Computed effects of paired mutations in an antibody Fv against a Deinococcus cupin domain-containing protein

The target was a cupin domain-containing protein from Deinococcus; the sequence used may be one domain of it. Every structure and every outcome reported here was computed from models of the antibody bound to the target, and none was measured.

Target sequence: MSQYKVSQSDTTHGKDGEHHLIKGQQSSMRLWHREEPAGAKPESSNPYETLGYVTEGQMDLTVNGETITLRPGDSYCVPANAPHTYRITETLTAVEVNTPGTDK

The binder was an antibody Fv made of a heavy chain variable domain (HC) and a light chain variable domain (LC). Residues were numbered sequentially along each chain, not by an antibody scheme.

Starting binder sequence: VH: QVQLQESGPGLVKPSETLSVTCTVSGGSINISDYYLGWIRQPPGKGLEWIGSIYFSERTKYNPSLKSRVTISVDTSKNQFSLKLSSVTAADTAVYYCARHGYYTKPFSSGSTSYLKYHWGQGTLVTVSS VL: DIQMTQSPSTLSASVGDSVTITCRASQSIYYKVAWYQQKPGKAPKLLIYKASYLQSGVPSRFSGSGSGTEFTLTISSLQPDDFATYYCQQRYEPPYTFGQGTKLEIK

The modelled site combined strand residues (G17, H19, H33, R34, E35, Q58, D60, R87, T89, E90) with loop residues (Q8, S9, H13 to D16, E36 to P42, T91). It was strongly polar, with acidic residues at E35, E36 and E90, basic ones at R34 and R87, and a stretch around A38 to P42 offering little charge except K41. In the starting model, HC covered the side with R87, E90 and the P37 to K41 loop, while LC covered H13 to H19 and H33 to E36. Mutations were introduced in pairs into the best sequence so far, called the parent sequence, and a mutant replaced its parent only if it ranked better.

1. The first mutant carried T to L at position 104 and K to F at position 105, both in CDR-H3 of HC. It ranked worse in silico, and the parent sequence was kept. T104 had only grazed target P42, and L104 made a fuller nonpolar contact with it. Neither K105 nor F105 had a lasting target contact. The added contact at P42 therefore did not pay off, and the contacts do not explain why.

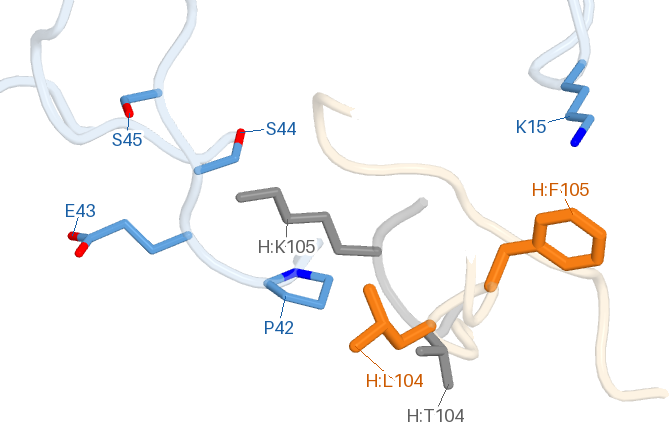
HC T104L and K105F near target residues K15, P42, E43, S44 and S45, with the old side chains in gray, the new ones in orange and the target in blue. Here and below, any dashes link polar atoms that lie close in one sampled model; a bond that most other predictions lack is treated as absent in the text.

2. The second mutant combined Y to G at position 35 in CDR-H1 of HC with Y to W at position 31 in CDR-L1 of LC. Its predicted affinity was about the same as the parent's, so the parent sequence stayed. Y35 had only weak contact with E36 and P37, and G35 had none. Y31 had touched H13, G17 and H19 and hydrogen-bonded to E35 and the G17 backbone; W31 lost those bonds and lay against T11, T12, H13 and H19. The new aromatic contacts may have offset the lost hydrogen bonds.

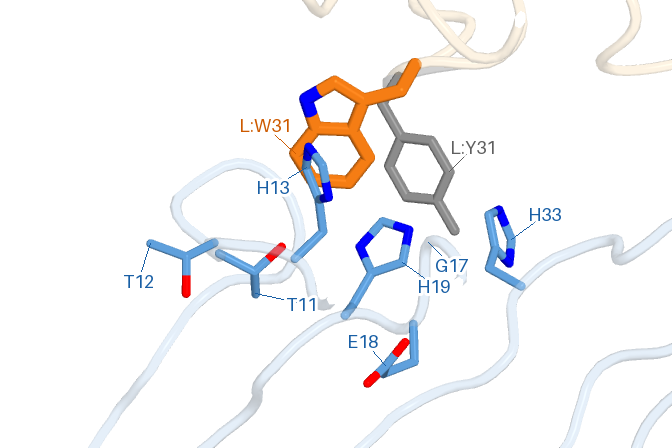
LC Y31W with target residues T11, T12, H13, G17, E18, H19 and H33.

3. The third mutant carried Y to R at position 54 in CDR-H2 of HC and Y to G at position 49 in the LC framework. It underperformed the parent sequence in silico and was not carried forward. Y54 had contacted P37 and E90. R54 kept P37 and hydrogen-bonded to the T89 backbone, but it also sat near R87, and the binder shifted on the target. HC F55 lost R87 and T89, and HC R58 lost its contact with E90. Repulsion between R54 and R87 probably contributed; position 49 touched nothing on the target in either model.

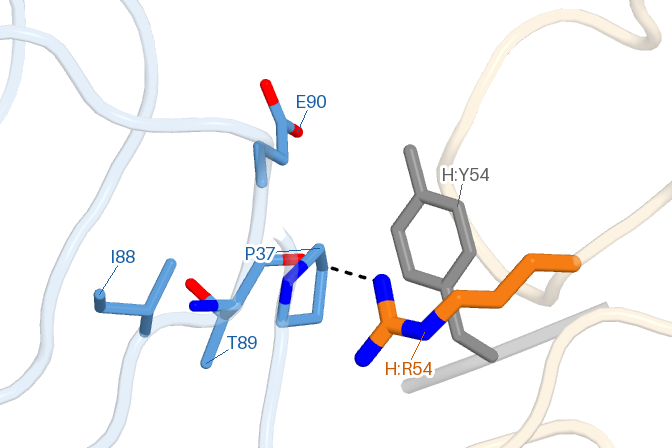
HC Y54R with target residues P37, I88, T89 and E90.

4. The fourth mutant carried F to K at position 55 in CDR-H2 and H to L at position 100 in CDR-H3, both in HC. It ranked worse, leaving the parent sequence in place. F55 had rested against R87 and T89. K55 lost both contacts and placed a positive charge near R87, a likely cause of the decline, although HC D33 gained a salt bridge with R87. Position 100 stayed at the margin, with slight contact to E36 before and to E36 and P37 after.

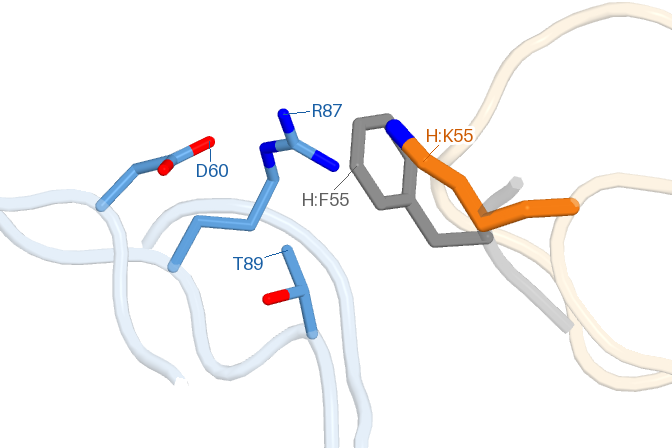
HC F55K with target residues D60, R87 and T89.

5. The fifth mutant carried S to R at position 113 in CDR-H3 of HC and K to H at position 32 in CDR-L1 of LC. It was expected to hurt binding by a large margin, and the parent sequence was retained. S113 had lightly touched K15 and D16. K32 had been much more engaged: it formed a salt bridge with E35, hydrogen-bonded to the backbone of H33 and R34, and lay along R34. Neither new side chain could be placed reliably, so the contacts cannot divide the blame. Loss of the lysine's charge opposite E35 is one plausible factor.

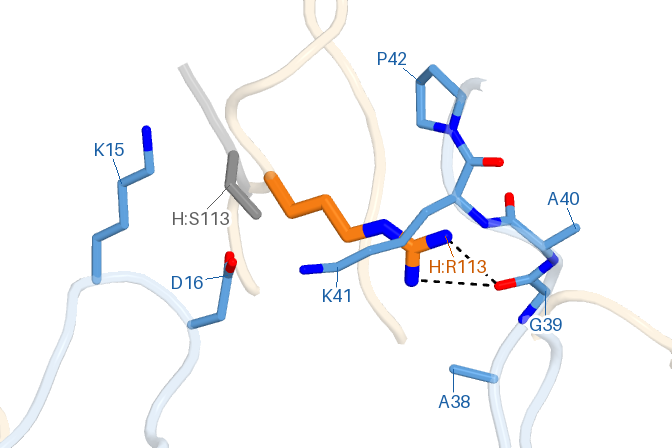
HC S113R with target residues K15, D16, A38, G39, A40, K41 and P42.

6. The sixth mutant carried R to G at position 58 in CDR-H2 of HC and Y to L at position 30 in CDR-L1 of LC. Predicted affinity was lower, and the parent sequence remained. R58 had contacted E90 and formed a salt bridge with it; G58 reached nothing. L30 still touched Q8, H19 and H33, as Y30 had. The binder shifted, and HC F55 lost R87 and T89 while HC Y35 gained a hydrogen bond to T91. The missing charge pair with E90 probably mattered, but the effect of L30 was not isolated.

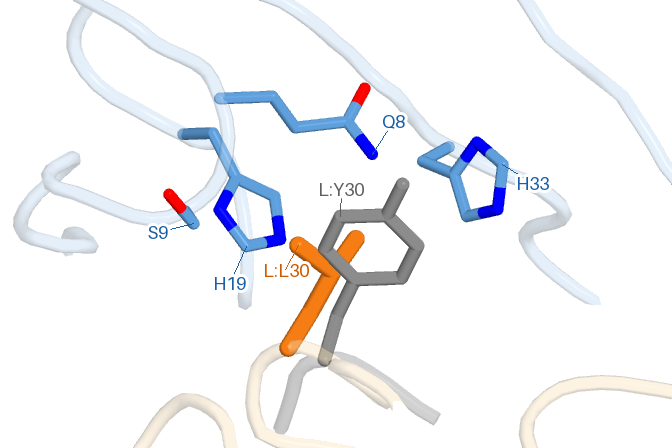
LC Y30L with target residues Q8, S9, H19 and H33.

7. The seventh mutant carried Y to L at position 35 in CDR-H1 and F to S at position 107 in CDR-H3, both in HC. It outperformed the parent sequence in silico and became the new parent, with L35 and S107 carried forward. Y35 had brushed E36 and P37, while L35 only brushed P37; position 107 had no lasting target contact in either form. Elsewhere, the HC S32 backbone hydrogen-bonded to R87 and HC Y114 met K15, while LC Y53 lost its bond to the G14 backbone. These modest changes do not settle which mutation helped.

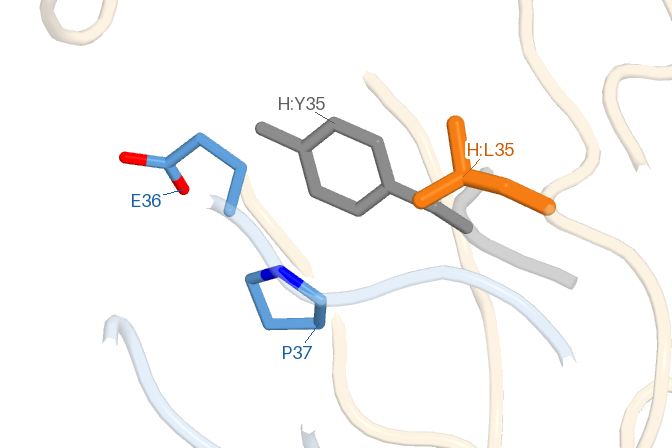
HC Y35L with target residues E36 and P37.

8. The eighth mutant carried R to D at position 58 in CDR-H2 of HC and Y to F at position 53 in CDR-L2 of LC. It ranked worse than the new parent, which was kept. In this comparison, R58 had contacted E90 and hydrogen-bonded to the T89 backbone; D58 had no lasting contact. F53 still covered H13, G14 and K15 but lost the hydrogen bonds Y53 had made to the H13 and K15 backbone. An acidic residue was a poor match for the region around E90, though the loss at position 53 may also have counted.

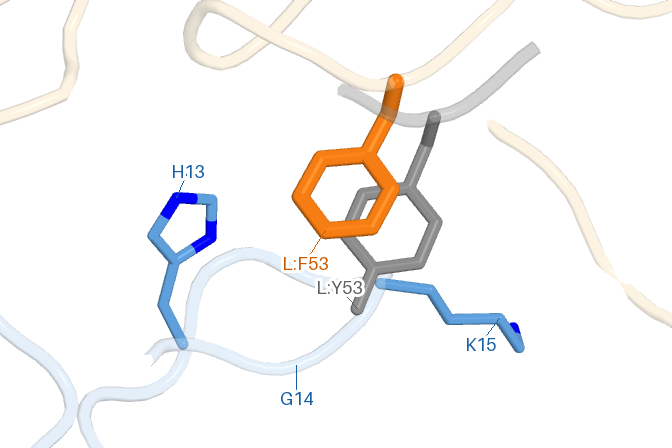
LC Y53F with target residues H13, G14 and K15.

9. The ninth mutant carried Y to R at position 30 in CDR-L1 and Y to F at position 92 in CDR-L3, both in LC. It was predicted to bind far worse, and the parent sequence was unchanged. Y30 had contacted Q8, H19 and H33, and Y92 had contacted H33 and R34. Neither replacement was placed dependably. Exchanging an aromatic ring for a charged chain at position 30 is a plausible source of trouble, but the two mutations were not separated.

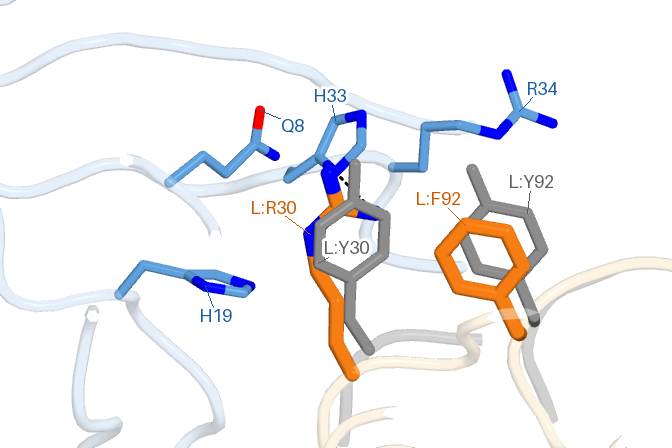
LC Y30R and Y92F with target residues Q8, H19, H33 and R34.

10. The tenth mutant carried Y to F at positions 30 and 31, both in CDR-L1 of LC. It ranked better and became the parent sequence, now with F30 and F31. F30 kept the contacts with Q8, H19 and H33 and added S9. F31 kept H13, G17 and H19 but gave up the hydrogen bonds to E35 and the G17 backbone. LC K50 also lost a bond to the D16 backbone. The aromatic contacts appear to have counted for more than the tyrosine hydroxyls, although the pair was tested only together.

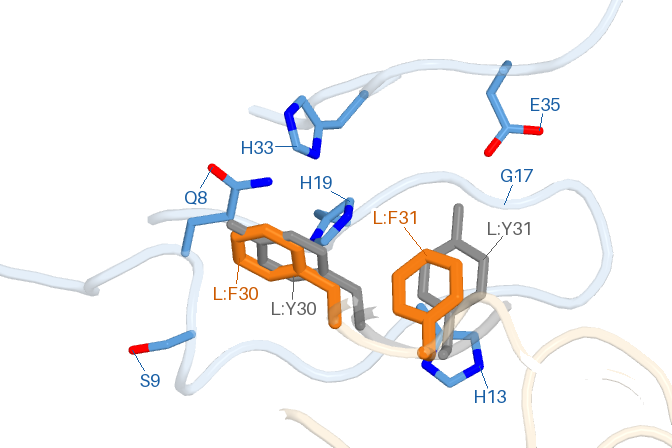
LC Y31F and Y30F with target residues Q8, S9, H13, G17, H19, H33 and E35.

11. The eleventh mutant carried T to A at position 104 and K to F at position 105, both in CDR-H3 of HC. It underperformed in silico, so the parent sequence stood. T104 had no lasting target contact in this parent, whereas A104 met P42. Position 105 again touched nothing. HC S113 exchanged its contact with P42 for a hydrogen bond to D16, and LC F30 lost S9. The contacts give no clear reason for the decline.

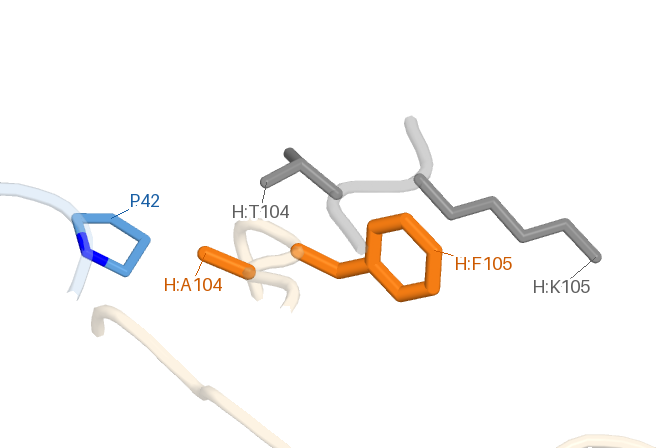
HC T104A and K105F with target residue P42, the old binder being laid onto the new pose.

12. The twelfth mutant carried S to D at position 52 in CDR-L2 and R to T at position 91 in CDR-L3, both in LC. Its predicted affinity was lower, and it was not adopted. D52 gained a hydrogen bond to H13, which S52 had only grazed. T91 kept slight contact with E36 but lost the salt bridge R91 had formed there. HC K60 and LC Y96 took up contacts with E36, while LC K50 lost its salt bridge with E35. Weaker charge pairing on the light chain side may explain the result.

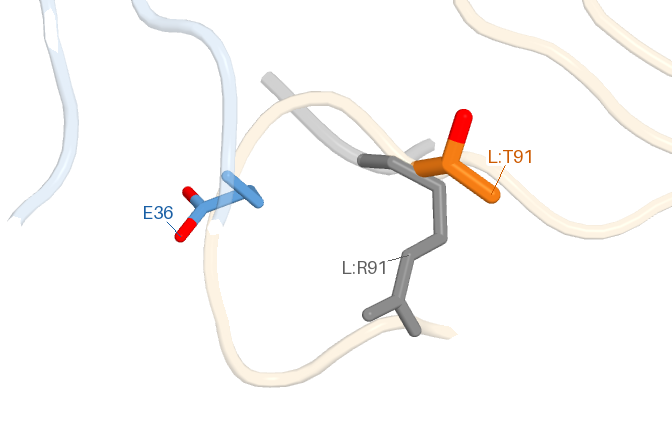
LC R91T with target residue E36.

13. The thirteenth mutant carried D to Q at position 33 in CDR-H1 and S to G at position 113 in CDR-H3, both in HC. It ranked about level with the parent sequence, which was therefore kept. D33 had formed a salt bridge with R87. Q33 instead contacted G39, paired with it backbone to backbone, and hydrogen-bonded to the A40 backbone. G113 retained only a trace of the contact S113 had made with P42. The new polar contacts may have compensated for the lost charge pair.

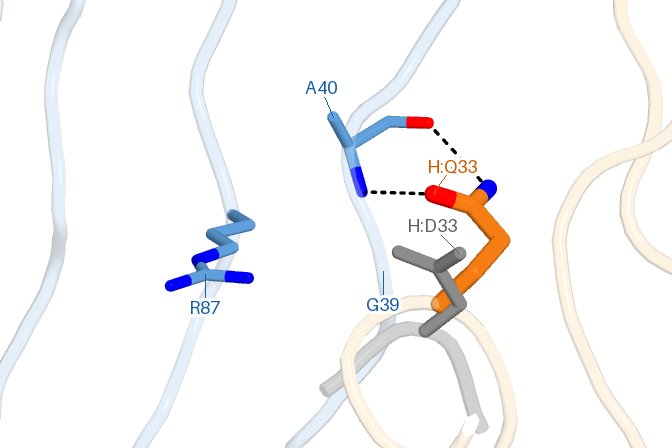
HC D33Q with target residues G39, A40 and R87.

14. The fourteenth mutant carried L to F at position 35 in CDR-H1 and R to S at position 58 in CDR-H2, both in HC. It ranked far worse, and the parent sequence was retained. F35 grazed E36 and P37, little more than L35 had done with P37 alone. S58 lost both the contact and the salt bridge with E90. The HC S32 backbone bond to R87 and the HC K60 bond to T91 also disappeared. Loss of the charge pair with E90 is a likely contributor, but F35 may have added to the damage.

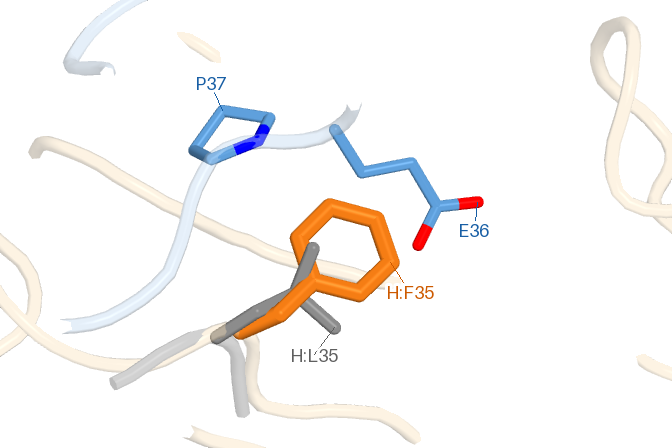
HC L35F with target residues E36 and P37.

15. The fifteenth mutant carried Y to Q at position 102 in CDR-H3 of HC and R to K at position 91 in CDR-L3 of LC. It was expected to hurt binding, and the parent sequence held its place. Y102 had covered A38, G39 and K41; Q102 made only faint contact with D16, A38 and K41. K91 kept a positive charge yet lost the salt bridge with E36, and LC K50 lost its salt bridge with E35. Replacing a broad aromatic ring with a smaller polar chain probably weakened cover over the loop, but the share due to each mutation is unknown.

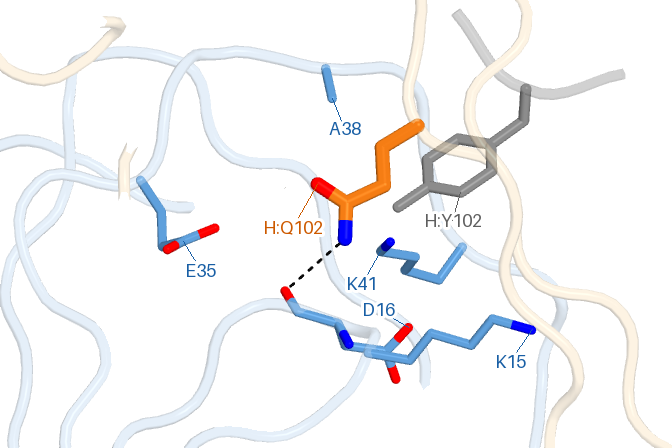
HC Y102Q with target residues K15, D16, E35, A38 and K41, the old binder being laid onto the new pose.

16. The sixteenth mutant carried S to W at position 32 and L to M at position 35, both in CDR-H1 of HC. It ranked far worse in silico and did not replace the parent sequence. The S32 backbone had hydrogen-bonded to R87; W32 lost that bond and laid its side chain against R87 instead. M35 only skimmed E36 and P37. The large bulk added at position 32 may have disturbed the loop, but the contacts alone do not account for so large a drop.

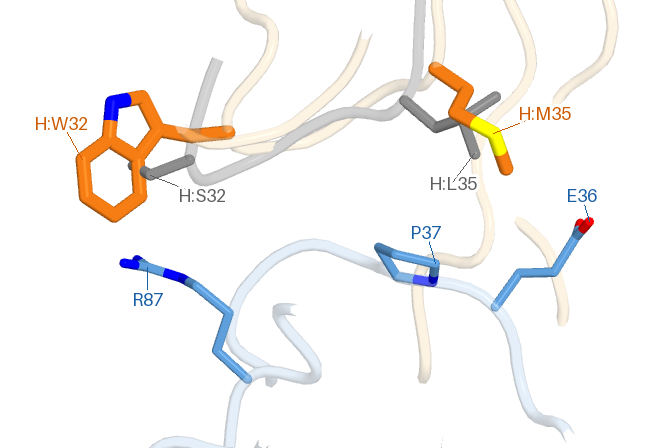
HC S32W and L35M with target residues E36, P37 and R87.

The best-ranked sequence was thus the tenth mutant, which differed from the start by Y35L and F107S in HC and Y30F and Y31F in LC. It ranked far better than the starting sequence in silico, and its modelled interface carried moderate confidence.

Final binder sequence: VH: QVQLQESGPGLVKPSETLSVTCTVSGGSINISDYLLGWIRQPPGKGLEWIGSIYFSERTKYNPSLKSRVTISVDTSKNQFSLKLSSVTAADTAVYYCARHGYYTKPSSSGSTSYLKYHWGQGTLVTVSS VL: DIQMTQSPSTLSASVGDSVTITCRASQSIFFKVAWYQQKPGKAPKLLIYKASYLQSGVPSRFSGSGSGTEFTLTISSLQPDDFATYYCQQRYEPPYTFGQGTKLEIK

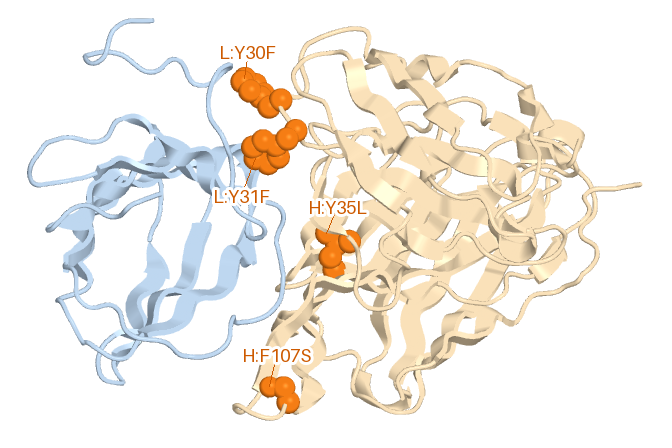
The whole final complex, with the target in pale blue, the binder in pale orange and the side chains that differ from the start as orange spheres.

The predictions favored a binder that matched this target's charges and covered its less polar patches with aromatic rings. On HC, an arginine at position 58 suited E90: glycine, aspartate and serine there all came with worse rankings, though always beside a second mutation. Aromatic residues at 54 and 55 were favored near P37, R87 and T89, where added lysine or arginine risked repulsion from R87. Tyrosine at 102 suited the A38 to K41 loop. Position 33 accepted aspartate or glutamine. Position 35 was sensitive despite its slight contacts: leucine was part of an improvement, while phenylalanine and methionine appeared in large declines, each with another mutation.

On LC, phenylalanine at 30 and 31 was favored against Q8, H13, G17, H19 and H33. Tryptophan at 31 was tolerated, whereas leucine or arginine at 30 accompanied declines. Lysines at 32 and 50 suited E35, and arginine at 91 suited E36 better than threonine or, apparently, lysine. Tyrosine at 53 offered both ring contact and hydrogen bonds to the H13 to K15 loop. The predictions advised against phenylalanine at HC 105, which was present in two declines, and against extra bulk at HC 32. Because every mutant carried two mutations, these preferences remain provisional.